User: The target is the addiction module toxin RelE from Chryseolinea, possibly just one domain of it, and the binder is a 92-residue minibinder.

Target sequence: MITFTVARISQFDSTIQRVYKLIRDSKCLLDPFIEEYEDSNLEGELTAIYQIIEDVANCKVHPKCKKLRLGKSKIQGYEAKSKHLRTYFFHEKGTGQIVVIGGTKKNQAQDIDRFKKIIKEYQRFKGG

Starting design: QLQQLIKQLKEQIYELYEQMDQLRDEFQEKDDQLEEQEEQASGQEQQQLEEQMEQEEKEFNQQVKQLYKQAEKLQKELKEAQKQYQEQQEQQ

This is the structural model for those sequences.
Amino acid sequence: MITFTVARISQFDSTIQRVYKLIRDSKCLLDPFIEEYEDSNLEGELTAIYQIIEDVANCKVHPKCKKLRLGKSKIQGYEAKSKHLRTYFFHEKGTGQIVVIGGTKKNQAQDIDRFKKIIKEYQRFKGG
Amino acid sequence: QLQQLIKQLKEQIYELYEQMDQLRDEFQEKDDQLEEQEEQASGQEQQQLEEQMEQEEKEFNQQVKQLYKQAEKLQKELKEAQKQYQEQQEQQ
């Protein structure tokens, strides 16, 4: 049975909405993405993505944050976008913003499908 | 009277955020089209497309800045009205 927890992202201590990273079966799905790019020539794009997430968590409309259609779900998904990188997160009422995965522009369609699948698994875990 | 003011402020704030969302959707539609063209371009054409994308983002930010200021003002008025309403109920 797939289990989930959340962990605060310390960089977002003072935002209006709390910001968490999703932990699926004791593994943070976001961490490998961050580790791959934080020591690369794309570190600046990670910084830009964190700024987008911070703005959204402060209830601001950001031009590089796309709302994602999640079918019939009442959960609002988001894509924070830089030139080459994407990060996918969603809002859960009562909890805050939950960051799930990151990826590249080239893998966008696959990553969106994976994001939607993880959200369905998360909803079964919370409802079930 | 305070109940109607609170309702009106909530509706006005909602409408401002709906306007911001609509502007963002319009901007993102243009930005997606320009990005697609930029990926197929090279040299000077690519640079011109990047400059256009920057200009569109600047115009978006200017448009939403005033709406955001209006929303913040109304949110402060809403919090004050809710405080007064709660105080009125506690006196009864």

What is the site like?

Expert: It centers on a target loop running from Cys59 to Lys64, where Val61 and Pro63 offer nonpolar surface. Beyond it lies a positively charged stretch that includes Lys66, Lys67, Lys81, Lys83, Arg86 and Lys105. The binder faces the site with two helices. Every complex here is a computed model, so each outcome is a prediction rather than a measurement. Each variant is compared with its parent, the best design up to that point.

User: What does L23F do in the binder's first helix?

Expert: It is predicted to be neutral. Neither leucine nor phenylalanine keeps a lasting contact with the target from this position, so the larger ring has no evident partner. The starting design remains the parent.

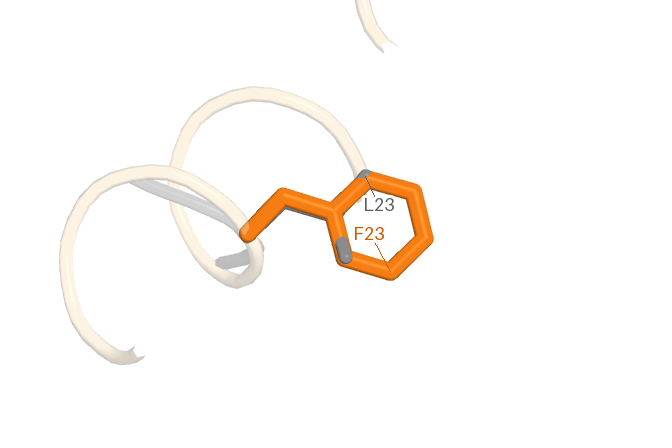
L23F, with no target residue near enough to draw; close-ups show the old side chain in gray, the new one in orange and target residues in blue. These views use one predicted model apiece and draw its polar contacts as dashes; a bond that most other predictions lack is treated as absent in the text.

User: And Y68Q with E72D, in the second helix?

Expert: The pair is computed to be favorable. Binder Tyr68 only rests against target Lys60, whereas Gln68 keeps that contact and hydrogen-bonds to the backbone of target Cys59 and Val61. Asp72 forms a salt bridge with Lys60 that Glu72 does not, and binder Tyr17 now meets Cys59. An amide suits exposed loop backbone because it can both donate and accept hydrogen bonds, though this variant cannot divide the credit between the changes. Both carry forward into the new parent.

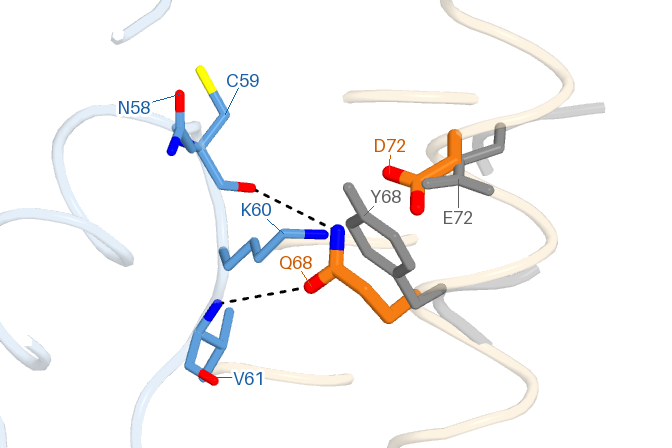
Y68Q and E72D beside target Asn58, Cys59, Lys60 and Val61.

User: How does R24I fare?

Expert: It gives a large predicted loss. Binder Arg24 starts out lying against target Val61 and Lys67, despite sharing the lysine's charge. Isoleucine removes that repulsion, yet the binder can no longer be placed reliably. Arginine's long, flexible chain may fit this surface in a way a short, branched one cannot.

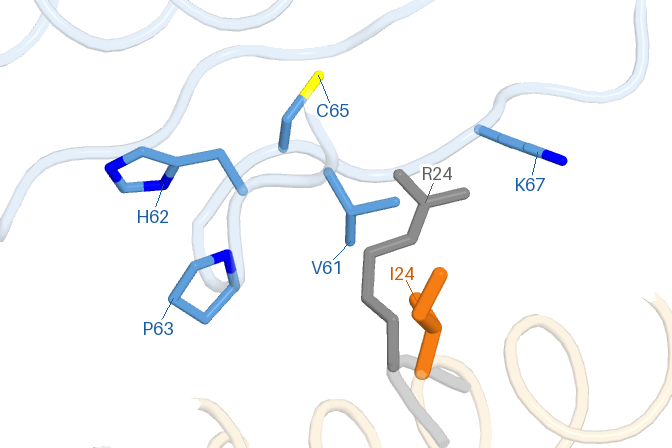
R24I with target Val61, His62, Pro63, Cys65 and Lys67.

User: What about F27H?

Expert: The calculation strongly disfavors it. Binder Phe27 sits against target Pro63, a common pairing of an aromatic face with a proline ring. With histidine, no dependable binding arrangement emerges. Its smaller, more polar ring probably covers the proline less well.

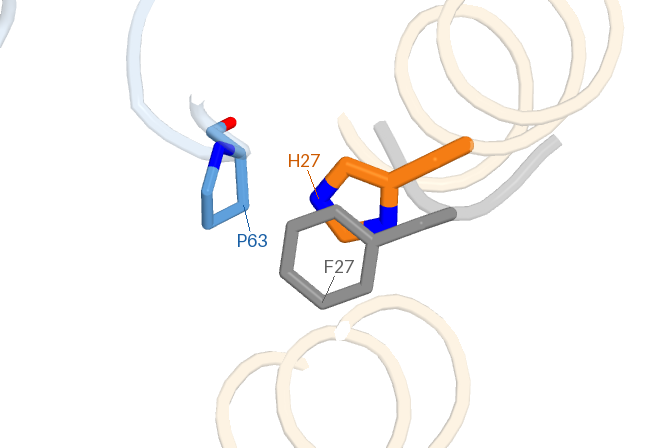
F27H next to target Pro63.

User: Suppose D21A and N61G are made together?

Expert: They are expected to reduce affinity sharply. In the parent, binder Asp21 forms a salt bridge with target Lys67, and binder Asn61 just grazes Pro63. The variant's placement is uncertain. Alanine cannot make the bridge and glycine tends to destabilize a helix, so either change could contribute.

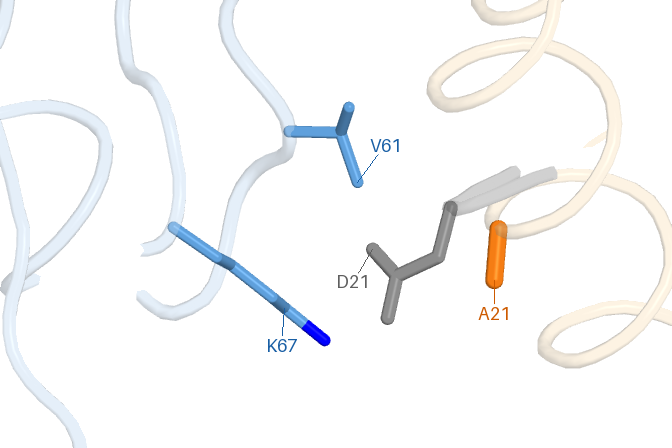
D21A near target Val61 and Lys67.

User: What happens with E35D and E38K?

Expert: The result is a large predicted loss. Binder Glu35 pairs with target Lys81, Arg86 and Lys105, while Glu38 lies at the fringe of Lys83. The variant has no trustworthy modeled complex. Aspartate may fall short of those partners, and Lys38 brings positive charge toward a positive surface, but the effects are not separated.

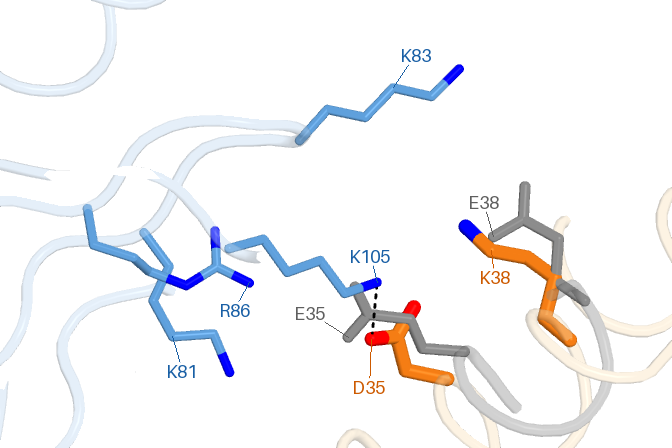
E35D and E38K with target Lys81, Lys83, Arg86 and Lys105.

User: And Q28N with E57L?

Expert: This combination is predicted to be strongly deleterious. Binder Gln28 hydrogen-bonds to the backbone of target Pro63 and Cys65. The shorter Asn28 still touches Lys66 but loses those bonds, while Leu57 contacts Pro63 as Glu57 does. Elsewhere, binder Gln68 loses its backbone bonds and Tyr17 leaves Cys59. The hold on the whole loop seems to loosen, although neither change can be blamed alone.

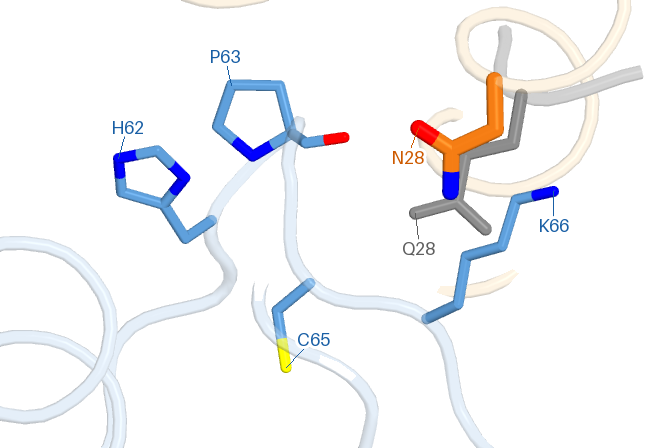
Q28N beside target His62, Pro63, Cys65 and Lys66.

User: How do E39Q and E50D turn out?

Expert: Together they are computed to be highly unfavorable. Binder Glu39 forms a salt bridge with target Lys105, and Glu50 with Lys83. With one acid neutralized and the other shortened, the binder has no well-defined position on the target. Lost charge, lost reach or both could be responsible.

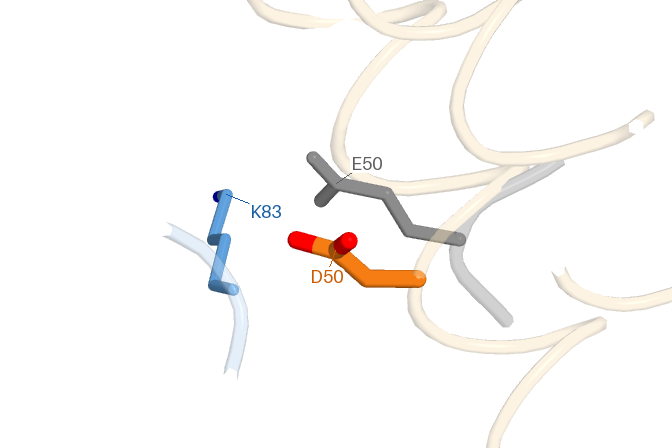
E50D near target Lys83.

User: What does E57W do?

Expert: It is strongly disfavored by the calculation. Binder Glu57 rests against target Pro63, and although tryptophan often pairs well with proline, this variant cannot be positioned with confidence. The ring may be too bulky, or the negative charge may matter near target Lys64, though Glu57 shows no salt bridge.

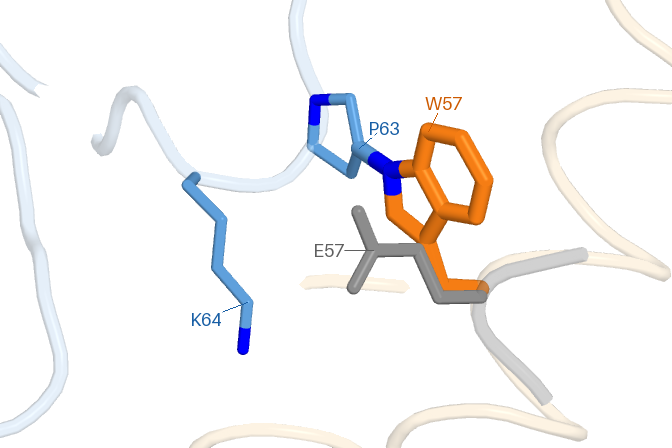
E57W with target Pro63 and Lys64.

User: And E39Y?

Expert: A large loss is predicted. Tyrosine cannot reproduce the salt bridge from binder Glu39 to target Lys105, and the modeled complex becomes unreliable. Because this change stands alone, it suggests that the acid matters, which also fits the variant containing Gln39.

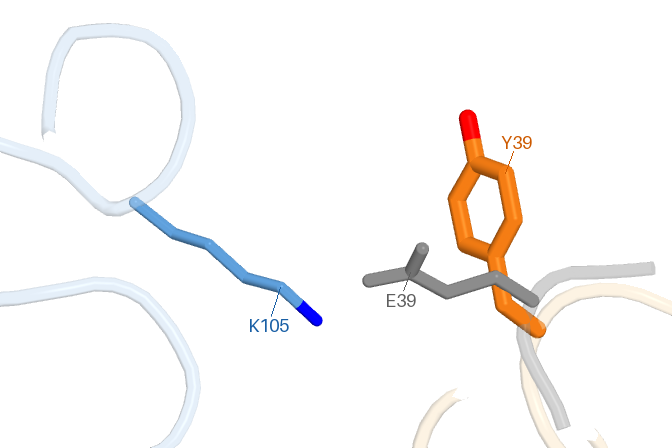
E39Y beside target Lys105.

User: What about D21Y?

Expert: It is expected to enhance affinity. Binder position 21 gives up its salt bridge with target Lys67, and the tyrosine lies against Val61 instead. Covering that nonpolar side chain is apparently worth more than the charge pair. Alanine, tried earlier alongside N61G, would offer little such coverage. Tyr21 joins Gln68 and Asp72 in the new parent.

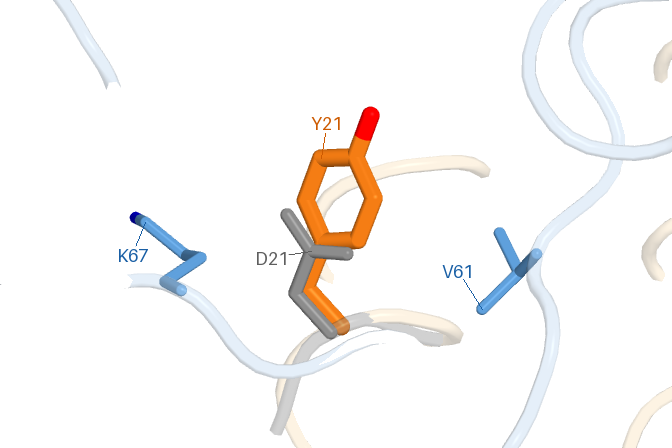
D21Y with target Val61 and Lys67.

User: What is the effect of K58A?

Expert: The calculation finds it essentially neutral. Binder position 58, in the second helix, has no persistent target contact as either lysine or alanine. Removing this positive charge brings no evident benefit, and the parent keeps Lys58.

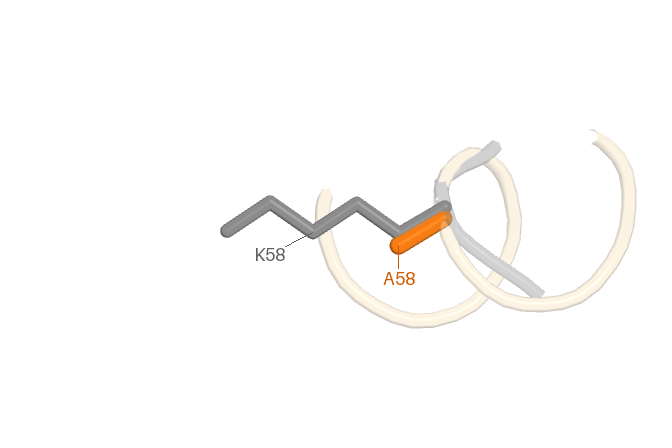
K58A, with no target residue close enough to draw.

User: And Q68A?

Expert: It is computed to be unfavorable. Binder Gln68 hydrogen-bonds to the backbone of target Cys59 and Val61 and leans on Lys60, and alanine keeps none of this. Since Asp72 is still present, the result supports a contribution from the glutamine itself, probably through its amide.

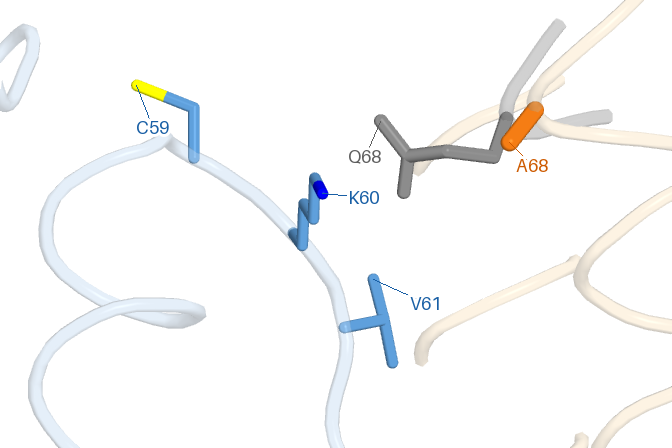
Q68A near target Cys59, Lys60 and Val61.

User: How does D32E with E35Y fare?

Expert: The pair is expected to reduce affinity greatly. In the parent, binder Asp32 bridges target Lys66 and Lys81, and Glu35 bridges Lys81 and Lys105. The variant yields no convincing bound arrangement. Lengthening one acid and removing the other plausibly disrupts this shared network, but their separate effects are unknown.

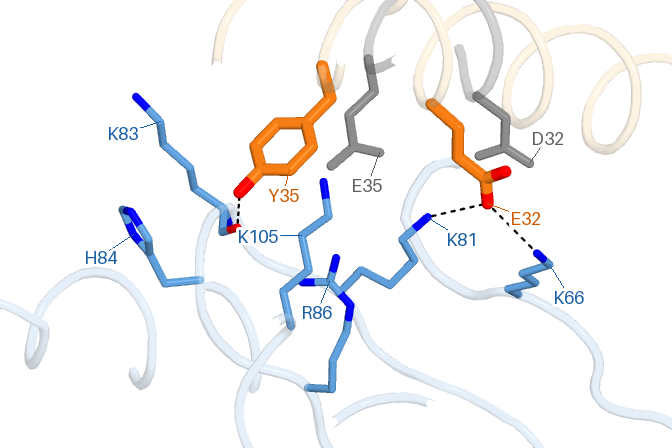
D32E and E35Y with target Lys66, Lys81, Lys83, His84, Arg86 and Lys105.

User: What does E57R give?

Expert: It gives a large predicted loss. Binder Glu57 touches target Pro63, while with arginine the binder's position is unresolved. Repulsion from target Lys64 is one possibility. The leucine, tryptophan and arginine variants all lack the negative charge and all fare badly, so charge is a more consistent inference than bulk, though leucine comes with a second change.

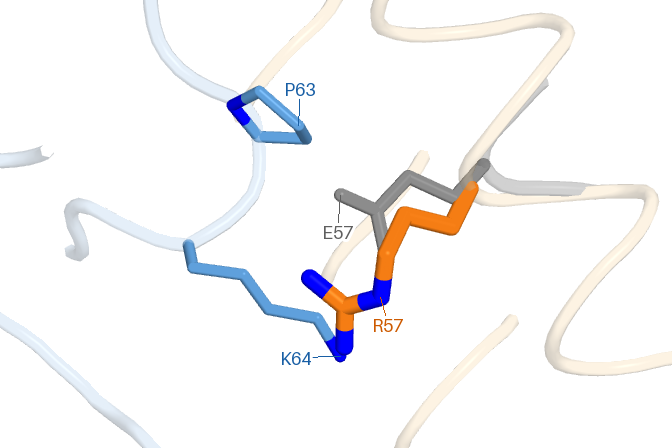
E57R laid onto the parent's pose, with target Pro63 and Lys64.

User: And Y17E with R24L?

Expert: They are predicted to be markedly deleterious. Binder Tyr17 hydrogen-bonds to the backbone of target Cys59 and covers Val61, whereas Glu17 makes no lasting contact. Leu24 touches Pro63 rather than Val61, where Arg24 lies, and binder Tyr21 gains a contact with Lys67. Reduced coverage of Val61 may explain the loss. That fits the R24I result, but neither change is isolated here.

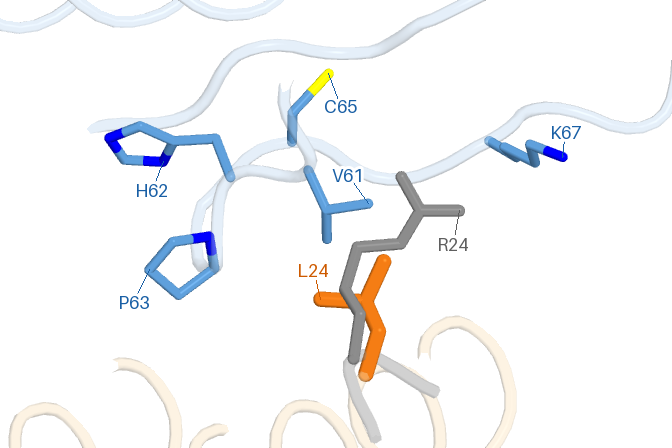
R24L with target Val61, His62, Pro63, Cys65 and Lys67.

User: What about F27L with N61D?

Expert: The calculation disfavors them by a wide margin. Binder Phe27 lies against target Pro63 and Asn61 brushes it, but the variant has no reliable placement. Leucine is nonpolar yet lacks a flat ring, and Asp61 puts a charge near the proline. Together with F27H, this hints at a preference for phenylalanine, although N61D may share the blame.

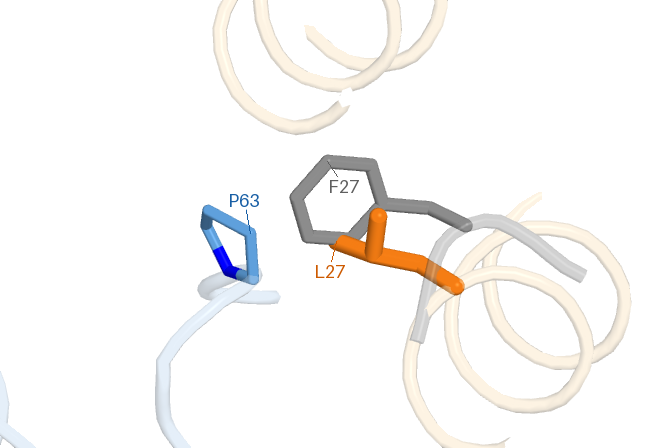
F27L next to target Pro63.

User: And Q75R?

Expert: It is predicted to be beneficial. Binder Gln75 has no consistent target contact, while the longer arginine reaches from the second helix to lie against target Cys59. No salt bridge appears, so the gain probably comes from added surface contact at the edge of the site. Arg75 is kept.

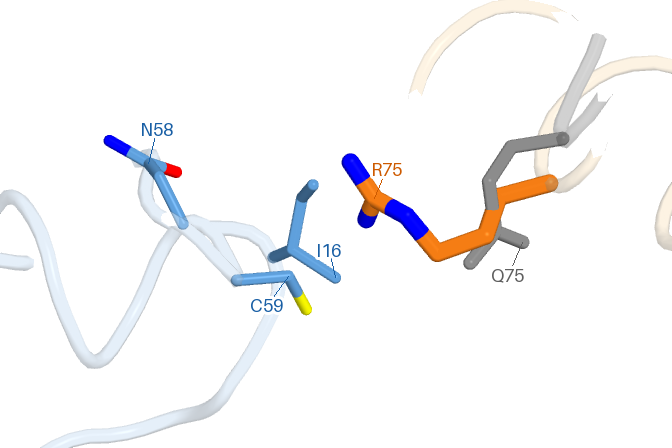
Q75R with target Ile16, Asn58 and Cys59.

User: Which design comes out best overall?

Expert: The one combining D21Y, Y68Q, E72D and Q75R. It shows a large predicted gain over the start, and its interface is modeled with confidence. The salt bridge from binder Asp72 to target Lys60 is not among its final contacts, so the value of that change remains uncertain.

Final design: QLQQLIKQLKEQIYELYEQMYQLRDEFQEKDDQLEEQEEQASGQEQQQLEEQMEQEEKEFNQQVKQLQKQADKLRKELKEAQKQYQEQQEQQ

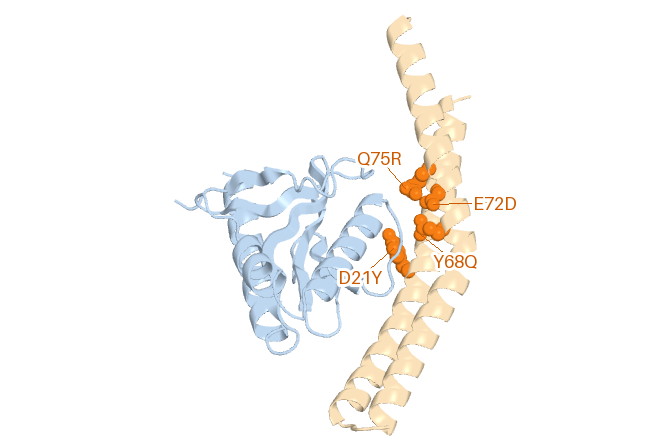
The whole final complex, with the target in pale blue, the binder in pale orange and side chains that differ from the start as orange spheres.

User: So what does this target want from a binder?

Expert: The predictions favor close coverage of the target loop. Binder Tyr17, Met20, Tyr21 and Arg24 surround target Val61, with an aromatic ring preferred to an acid at position 21 and the long arginine preferred to isoleucine at 24. Binder Phe27, Glu57 and Phe60 meet target Pro63, and Arg75 extends the contact at Cys59. Glutamines at binder positions 28 and 68 hydrogen-bond to the target's backbone, with the clearer evidence at 68.

Facing the target's lysines, the predictions favor keeping the binder's acids: Asp31, Asp32, Glu35, Glu38, Glu39 and Glu50. Only Glu39 among these is tested alone, and Asp31, like Met20 and Phe60, is never varied.

The calculations argue against removing or resizing those acids, replacing Phe27 or Glu57, putting a branched hydrophobic residue at 24, or shortening the glutamines. The changes at binder positions 23 and 58, which lack lasting target contacts, make little predicted difference.